Designing an antibody against the toxin CcdB

How does an antibody grip a surface where greasy side chains lie among positive charges and exposed backbone? Covering hydrocarbon pays, but every polar group stripped of water needs a new partner. That is the problem posed by this patch of helix, strand and loop on the toxin CcdB from Stenotrophomonas.

The target sequence: MAQYDVFKNPGRNPAIPYVVDVQSPSLDGYHRRMVVPLVLRAALQDIHHPTLNPLFVIERKQCVLHPLEMVSVPASKLGEPLHSLSAHANTLMDAIDMLISQT

The starting antibody Fv: VH: EVKLVESGGGLVKPGGSLKLSCAASGFSLEDYSTSWVRQTADKRLEWVASISIEDIPVYSGSVKGRFTISRDIARNILYLQMSSLRSEDTAMYYCARADPTSLKLDYWGQGTLVTVSA VL: DVVVTQTPLSLPVSLGDQASISCRSSQSLLIAEGYNLLEWYLQKPGQSPKLLIYKASERESGVPDRFSGSGSGTDFTLKISRVEAEDLGVYYCFQNLYYPLTFGGGTKLEIK

Computed backbone of the complex, before any changes:
């Protein structure tokens, strides 16, 4: 598994079909992965920030990144990656930077 | 052939209720998001409500709490239950299919007229 | 709410002229996949709206190549290179990124 890999959400919330791995490659040796939910657009009608909550289309589902719900999960709970958002690395990192780095 | 046919429009008094139907053929509602869009006499178009393939409804602010979008997958019919109708709800109501990837509204019905008048 | 502003409101033309319609969005409509969730529709008299352009620049199947869409982010243009009689009607742009989904106010293309 690699940074920006997309997995099915191991949880049971049907509004959150996927998670994306945002963990730095320098931390690949850990047994936990930092992931951000990809939430169905229809489920987040009132939460729309263009930088914090970018839209992606994954397996024909319109999904919005939700960095405020970023979590650590055991790597063993993630299955095979479905997709990679590595082509959109700057968009993902801009969202996380808005959450954490920009004052 | 993809086809959408609206029905159930008519004349209704303010505060009344009306249920619109949209019969879909040539595709399954299970595979597409669908929407209601209305057009007032001044020709302005207003998005009213959508329902996703996951059965999640979304409403415009002007109808939220008064209208309910729903569908019957087995019969392939989209519905709009309208309640607490106002004169500003007078419009031609269209149903439209949204492509799940491009989101384009590629097929529209002919519309059904709703008139809200005392 | 995202506001989508069309100009002009009315566009009188002679047949064979080029026509150009502007659509401006209050928020960028560009998504991470590199395209814009902006569409153009034509409503001819007595008909329902019909899709012309999606993703700002992609022609729907069956739409003549005299129609072209351009722009990105907040500013978009629909061009008709040689207006024909069947092109007359009301043109709408539509943003499909942010709820509530919003249409422009319309541009009536009519004979001068």
């Amino acid at each position: 598994m690699a940074q920006y890999d997309v997995f099915k959400n191991p949880g049971r919330n049907p509004a959150i079909p996927y998670v994306v791995d945002v963990q730095s490659p320098s931390l690949d040796g850990y047994h936990r992965r930092m992931v951000v939910p990809l939430v169905l657009r229809a489920a987040l009608q009132d939460i729309h920030h263009p930088t914090l909550n970018p839209l992606f289309v994954i397996e024909r589902k319109q999904c919005v990144l939700h960095p405020l719900e970023m979590v650590s999960v055991p790597a063993s709970k993630l299955g095979e990656p479905l997709h990679s958002l590595s082509a959109h690395a700057n968009t993902l990192m801009d969202a996380i930077d808005m959450l954490i780095s920009q004052t | 052939e993809v086809k959408l046919v609206e029905s159930g429009g008519g004349l209704v008094k303010p505060g009344g209720s009306l249920k619109l139907s949209c019969a879909a053929s040539g595709f399954s509602l299970e595979d597409y998001s669908t929407s209601w869009v209305r057009q007032t006499a001044d020709k302005r178009l207003e998005w009213v409500a959508s329902i996703s393939i996951e059965d999640i409804p979304v409403y415009s602010g002007s109808v939220k709490g008064r209208f309910t979008i729903s569908r019957d997958i087995a019969r392939n019919i989209l519905y709009l239950q309208m309640s607490s109708l106002r004169s500003e709800d007078t419009a031609m109501y269209y149903c439209a299919r949204a492509d799940p990837t491009s989101l384009k509204l590629d097929y529209w019905g002919q519309g059904t007229l709703v008139t809200v008048s005392a | 709410d995202v506001v989508v502003t069309q100009t002009p409101l009315s566009l009188p033309v002679s047949l064979g002229d080029q026509a150009s319609i502007s659509c401006r969005s209050s928020q960028s409509l560009l998504i991470a996949e590199g395209y814009n969730l902006l569409e153009w529709y034509l409503q001819k008299p007595g008909q329902s709206p019909k899709l012309l352009i999606y993703k700002a620049s992609e022609r729907e199947s069956g739409v003549p190549d005299r129609f072209s869409g351009s722009g990105s982010g907040t500013d978009f243009t629909l061009k008709i290179s040689r207006v024909e009689a069947e092109d007359l009607g009301v043109y709408y742009c539509f943003q499909n990124l942010y709820y509530p989904l919003t249409f422009g106010g319309g541009t009536k293309l009519e004979i001068k």

All structures and binding outcomes here are computed, not measured. Antibody residues are marked heavy or light, and numbering runs sequentially along each chain.

At the start, heavy Glu54, Ile56 and Val58 in CDR-H2 lie against the target between Leu40 and Gln45. CDR-L1 meets the target strand from Leu55 to Val57, while CDR-L3 gathers around target Arg41. We compare each mutant with the incumbent, the best design so far, from which it is made.

What effect does light E33N/L37I have on affinity for the target? Prediction: affinity increases, and this mutant becomes the incumbent.

In CDR-L1, light Asn33 keeps the hydrogen bond that glutamate made to the backbone of target Val57, and rests against Val57 instead of Phe56. Light Ala32 trades its packing against target His88 for a backbone-to-backbone bond with Leu55, and heavy Glu54 gains a salt bridge to target Lys61. Light Ile37 loses leucine's faint touch on target Leu55. A shorter, neutral side chain at light 33 may let the loop settle against the strand, but either substitution could be responsible.

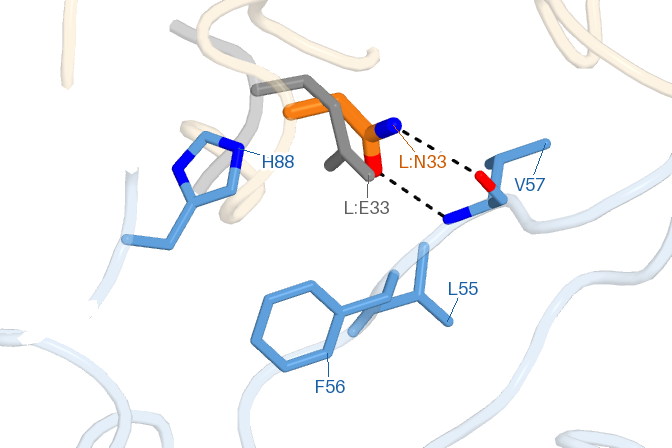
Light E33N, with the old side chain gray, the new one orange, and target Leu55, Phe56, Val57 and His88 blue. Dashes in these pictures mark polar contacts in a single prediction; the text counts only contacts that most of the models share.

Is light L97Y an improvement over the incumbent? Prediction: yes, an improvement, and we carry it forward.

Like the leucine before it, this CDR-L3 tyrosine lies against target Leu55 and bonds through its backbone to target Arg41. Next door, light Asn96 adds a hydrogen bond to Arg41. Perhaps tyrosine positions the loop better around that arginine.

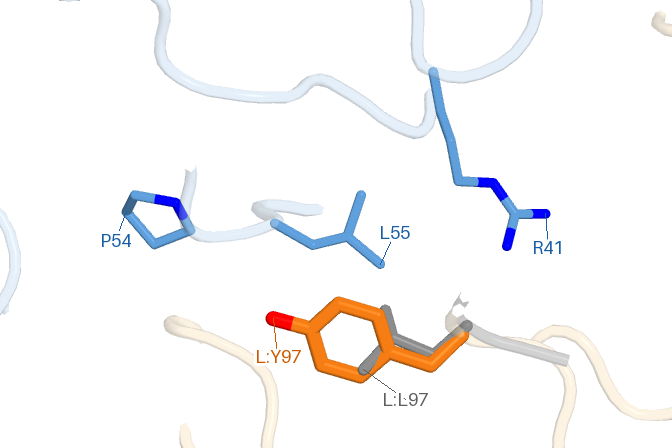
Light L97Y beside target Arg41, Pro54 and Leu55.

Say we engineer light Y97F into the binder: gain, loss, or no real change in binding? Prediction: a large loss, so tyrosine stays.

Phenylalanine keeps the contacts with target Arg41 and Leu55. Farther away, heavy Ile56 gains contact with target Ala43, but the salt bridge to target Lys61 breaks and heavy Thr101 leaves target Val57. Since only a hydroxyl has been removed, the ring alone appears insufficient, although the local contacts do not show why.

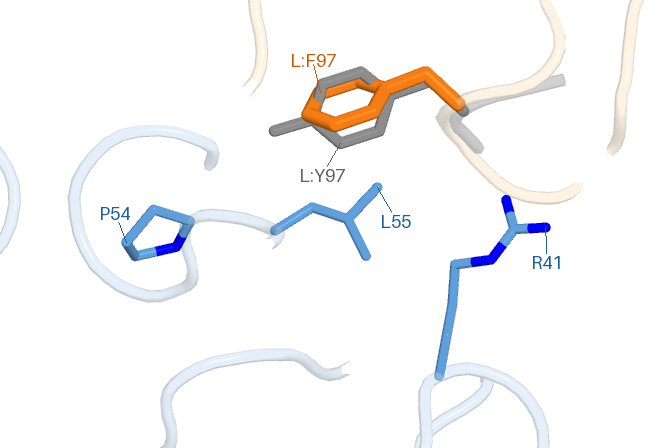
Light Y97F beside target Arg41, Pro54 and Leu55.

Is complex formation favoured or disfavoured by heavy T101D with light N36S? Prediction: neither; it is about the same, and the incumbent stands.

In CDR-H3, heavy Asp101 exchanges threonine's contact with target Val57 for packing and a salt bridge with target Arg60. Light 36 has no lasting contact in either form. An exposed charge pair may barely repay the cost of shedding water, which could explain the draw.

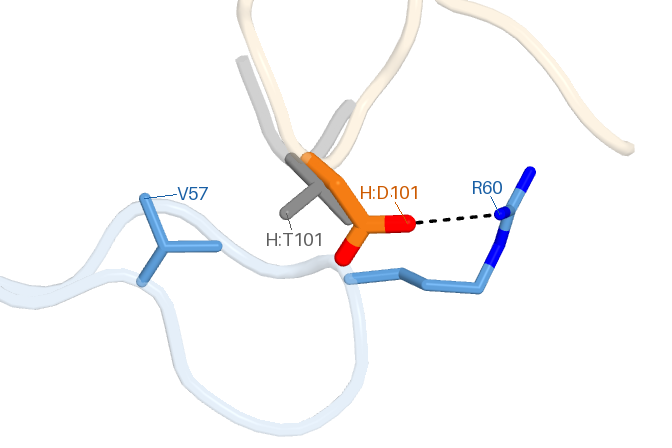
Heavy T101D with target Val57 and Arg60.

What happens to binding if we go with heavy E54K and light I31V? Prediction: binding gets weaker, and we keep neither.

Heavy Glu54 lies against target Leu40 and pairs with Lys61. Lysine does neither and touches target Ala43, while the antibody shifts and loses backbone bonds to target Arg60 and Gln45. Light Val31 still meets target Leu55, as isoleucine did. Repulsion between the two lysines is the likelier cause, though the substitutions are not tested apart.

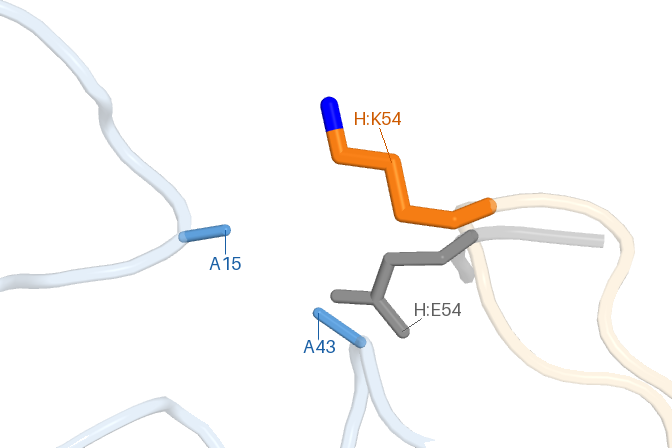
Heavy E54K near target Ala15 and Ala43, with the old binder laid onto the new pose.

Does light Y35F favour binding or disfavour it? Prediction: it favours binding, giving us a new incumbent.

Either ring at this CDR-L1 position only grazes target Val57, so the visible changes lie elsewhere. Light Tyr97 and Tyr98 now meet target Ile47, and heavy Ile56 reaches target Ala43, while contact with target His48 and a backbone bond to Gln45 disappear. Removing the hydroxyl may help indirectly, by allowing better nonpolar packing in other loops.

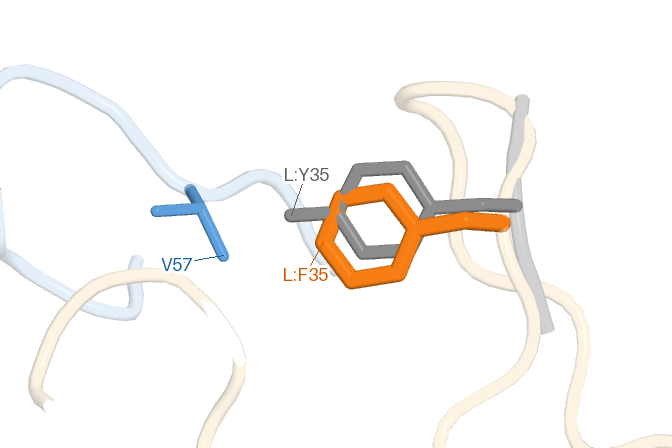
Light Y35F beside target Val57.

How does heavy P100W affect affinity for the target? Prediction: affinity decreases sharply, and proline stays.

Heavy Pro100 in CDR-H3 rests against target Arg60 and bonds through its backbone to target Gln62. Tryptophan keeps the packing but loses the bond, and other antibody residues give up contacts with target Ala42 and Ala43. Proline's rigid ring plausibly holds the backbone in a useful shape, or tryptophan may simply be too bulky.

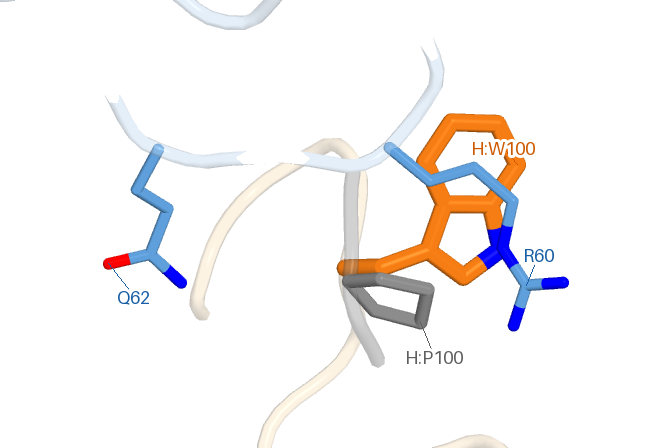
Heavy P100W with target Arg60 and Gln62.

Is the mutant combining heavy V58H and light Y97L an improvement over the incumbent? Prediction: no, it is a long step backward, and we drop both.

Heavy His58 keeps valine's contact with target Ala42, loses Gln45, and adds hydrogen bonds to the target backbone at Ala42 and Leu44. Light Leu97 retains the bond to target Arg41 but lets go of Ile47 and Leu55, and the Lys61 salt bridge also goes. Leucine has already fared worse than tyrosine here, so it probably contributes; histidine's own effect remains unknown.

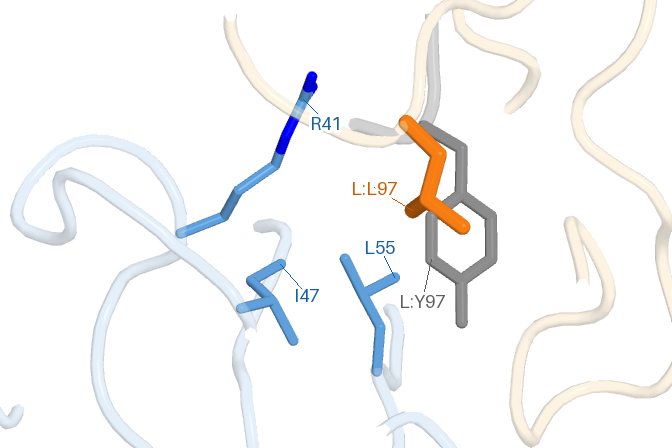
Light Y97L with target Arg41, Ile47 and Leu55.

Suppose we introduce heavy L103V with light N33L: gain, loss, or no real change? Prediction: a large loss, leaving the incumbent in place.

In the incumbent, heavy Leu103 touches target Gln62, while light Asn33 lies against target Phe56 and Val57 and bonds to the latter's backbone. The mutant cannot be placed reliably on the target, so we have no new contacts to read. Leucine's side chain cannot make asparagine's hydrogen bond, which is one possible cause, but shortening heavy 103 may matter too.

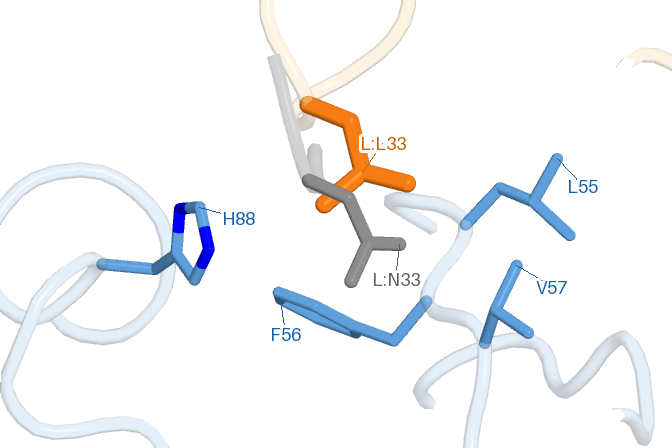
Light N33L with target Leu55, Phe56, Val57 and His88.

Is complex formation favoured or disfavoured by light N33Y? Prediction: strongly disfavoured, so asparagine remains.

Tyrosine still bonds to the backbone of target Val57 and touches Phe56, but leans on His88 in place of Val57. Light Ala32 loses its backbone pairing with target Leu55, and the Lys61 salt bridge breaks. Glutamate at light 33 also went with the absence of both, suggesting that this position needs compactness as well as a hydrogen bond.

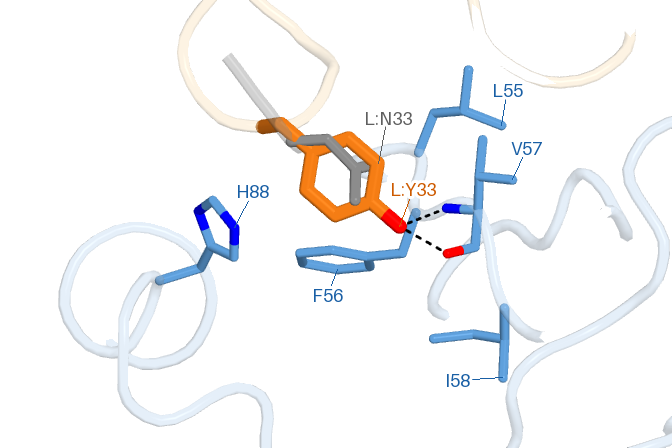
Light N33Y with target Leu55, Phe56, Val57, Ile58 and His88.

What happens to binding with light F35L? Prediction: it gets much weaker, and we keep phenylalanine.

Leucine loses the ring's slight touch on target Val57. More tellingly, light Ala32 loses its backbone bonds to target Leu55 and His88, and light Asn33 leaves target Phe56. New contacts with target Pro50 and Thr91 apparently do not compensate. The ring may brace CDR-L1 so that its neighbours can engage.

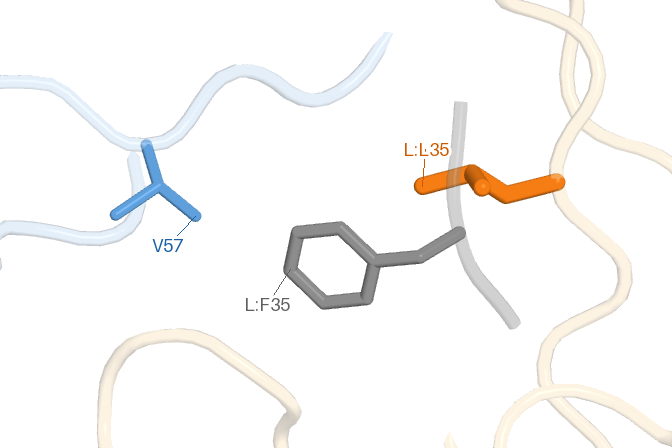
Light F35L beside target Val57.

Does light A32S favour binding or disfavour it? Prediction: it disfavours binding strongly, and alanine stays.

Serine preserves alanine's contacts with target Leu55, Phe56 and His88, and even adds a hydrogen bond to the Leu55 backbone. Meanwhile, light Tyr97 and Tyr98 lose target Ile47, with Tyr98 moving to His48. The local contacts do not explain the result; the lost packing or the cost of dehydrating a hydroxyl might.

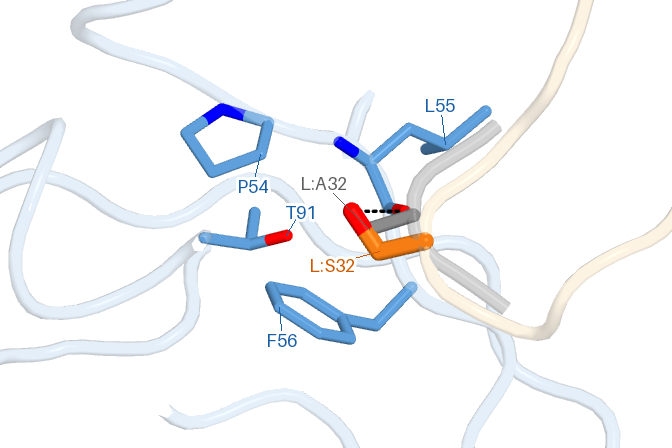
Light A32S with target Pro54, Leu55, Phe56 and Thr91.

What is the effect of light F35S on affinity? Prediction: affinity decreases greatly, and the incumbent holds.

Serine makes no lasting contact where phenylalanine brushed target Val57. Light Asn33 also stops packing against Val57, and light Tyr97 and Tyr98 again release target Ile47. With both leucine and serine faring badly, and tyrosine trailing phenylalanine, we can infer a preference for a nonpolar aromatic ring.

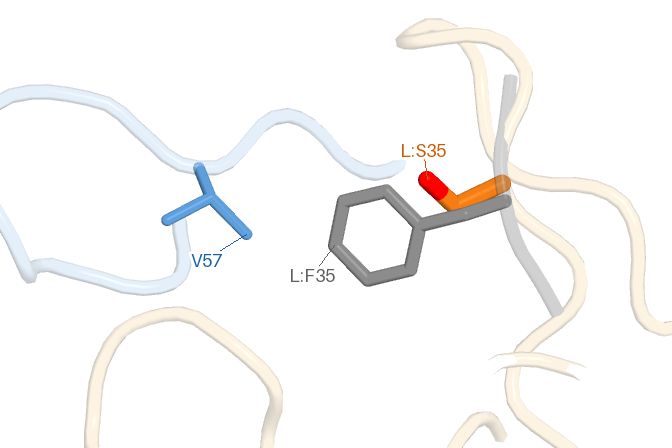
Light F35S beside target Val57.

Does heavy I56D with light L101Q improve on the incumbent? Prediction: no, it is a major step backward, and neither is kept.

Heavy Ile56 covers Ala42 and Ala43 on the target helix, whereas aspartate touches target Gln45. The antibody shifts, bringing heavy Ile53 onto the alanines and taking heavy Glu54 away from target Leu40 and Lys61. Light Gln101 loses leucine's marginal contact with target Arg41. A carboxylate is probably a poor partner for alanine methyl groups, though the light substitution may share the blame.

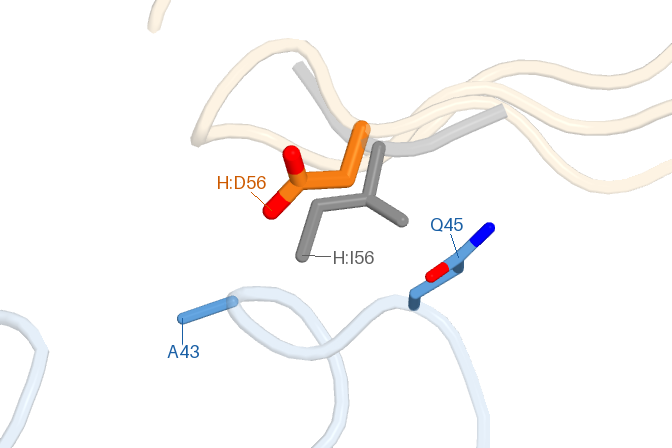
Heavy I56D near target Ala43 and Gln45, with the old binder laid onto the new pose.

Say we build in heavy I56V and light I31T: gain, loss, or no real change? Prediction: a large loss, so both isoleucines stay.

Heavy Val56 reaches target Ala42 but no longer Ala43, and light Thr31 only skims target Leu55, where isoleucine sat firmly. Light Tyr97 and Tyr98 lose target Ile47, although hydrogen bonds to target Gln45 and Leu55 appear. Both substitutions remove hydrocarbon from nonpolar contacts, a plausible cause that we cannot divide between them.

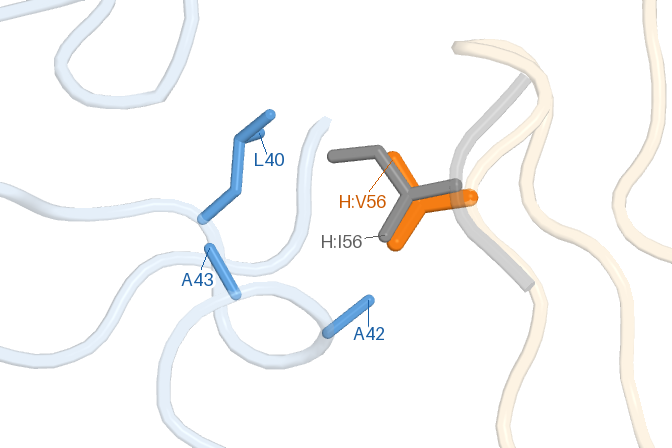
Heavy I56V with target Leu40, Ala42 and Ala43.

The best design overall carries light E33N/Y35F/L37I/L97Y with an unchanged heavy chain. It is predicted to bind far better than the start, and its interface is modelled with confidence.

Its sequence: VH: EVKLVESGGGLVKPGGSLKLSCAASGFSLEDYSTSWVRQTADKRLEWVASISIEDIPVYSGSVKGRFTISRDIARNILYLQMSSLRSEDTAMYYCARADPTSLKLDYWGQGTLVTVSA VL: DVVVTQTPLSLPVSLGDQASISCRSSQSLLIANGFNILEWYLQKPGQSPKLLIYKASERESGVPDRFSGSGSGTDFTLKISRVEAEDLGVYYCFQNYYYPLTFGGGTKLEIK

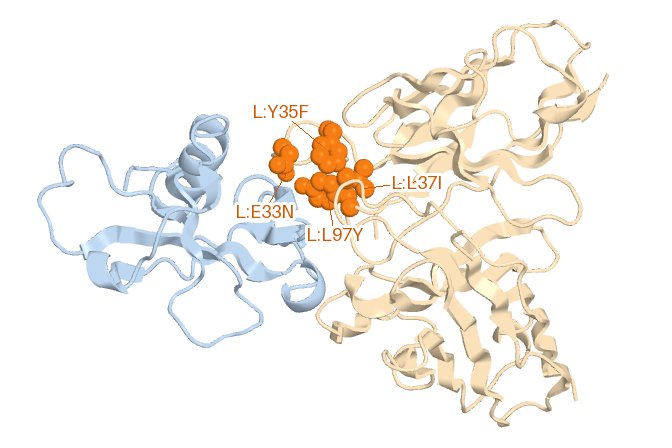
The whole final complex, with the target pale blue, the binder pale orange, and side chains that differ from the start as orange spheres.

So what does this target want? Along its Leu55 to Val57 strand, the predictions favour hydrophobic isoleucine at light 31, small nonpolar alanine at light 32 and compact, hydrogen-bonding asparagine at light 33, supported by phenylalanine at light 35. Around target Arg41 and Ile47 they favour tyrosine at light 97, hydroxyl included, with light Asn96, Tyr98 and Tyr99 completing the contact. In the heavy chain, the favoured design sets acidic Glu54 against target Lys61, nonpolar Ile56 over the helix alanines, and Pro100 beside target Arg60 and Gln62.

The predictions argue against bulky rings at light 33 or heavy 100, serine at light 32, and losing the ring at light 35. Less certainly, since those substitutions come in pairs, they discourage a positive charge at heavy 54 and smaller or more polar residues at heavy 56 and light 31. An added hydrogen bond or salt bridge is no guarantee of better predicted binding, so always ask what the rest of the interface gives up for it.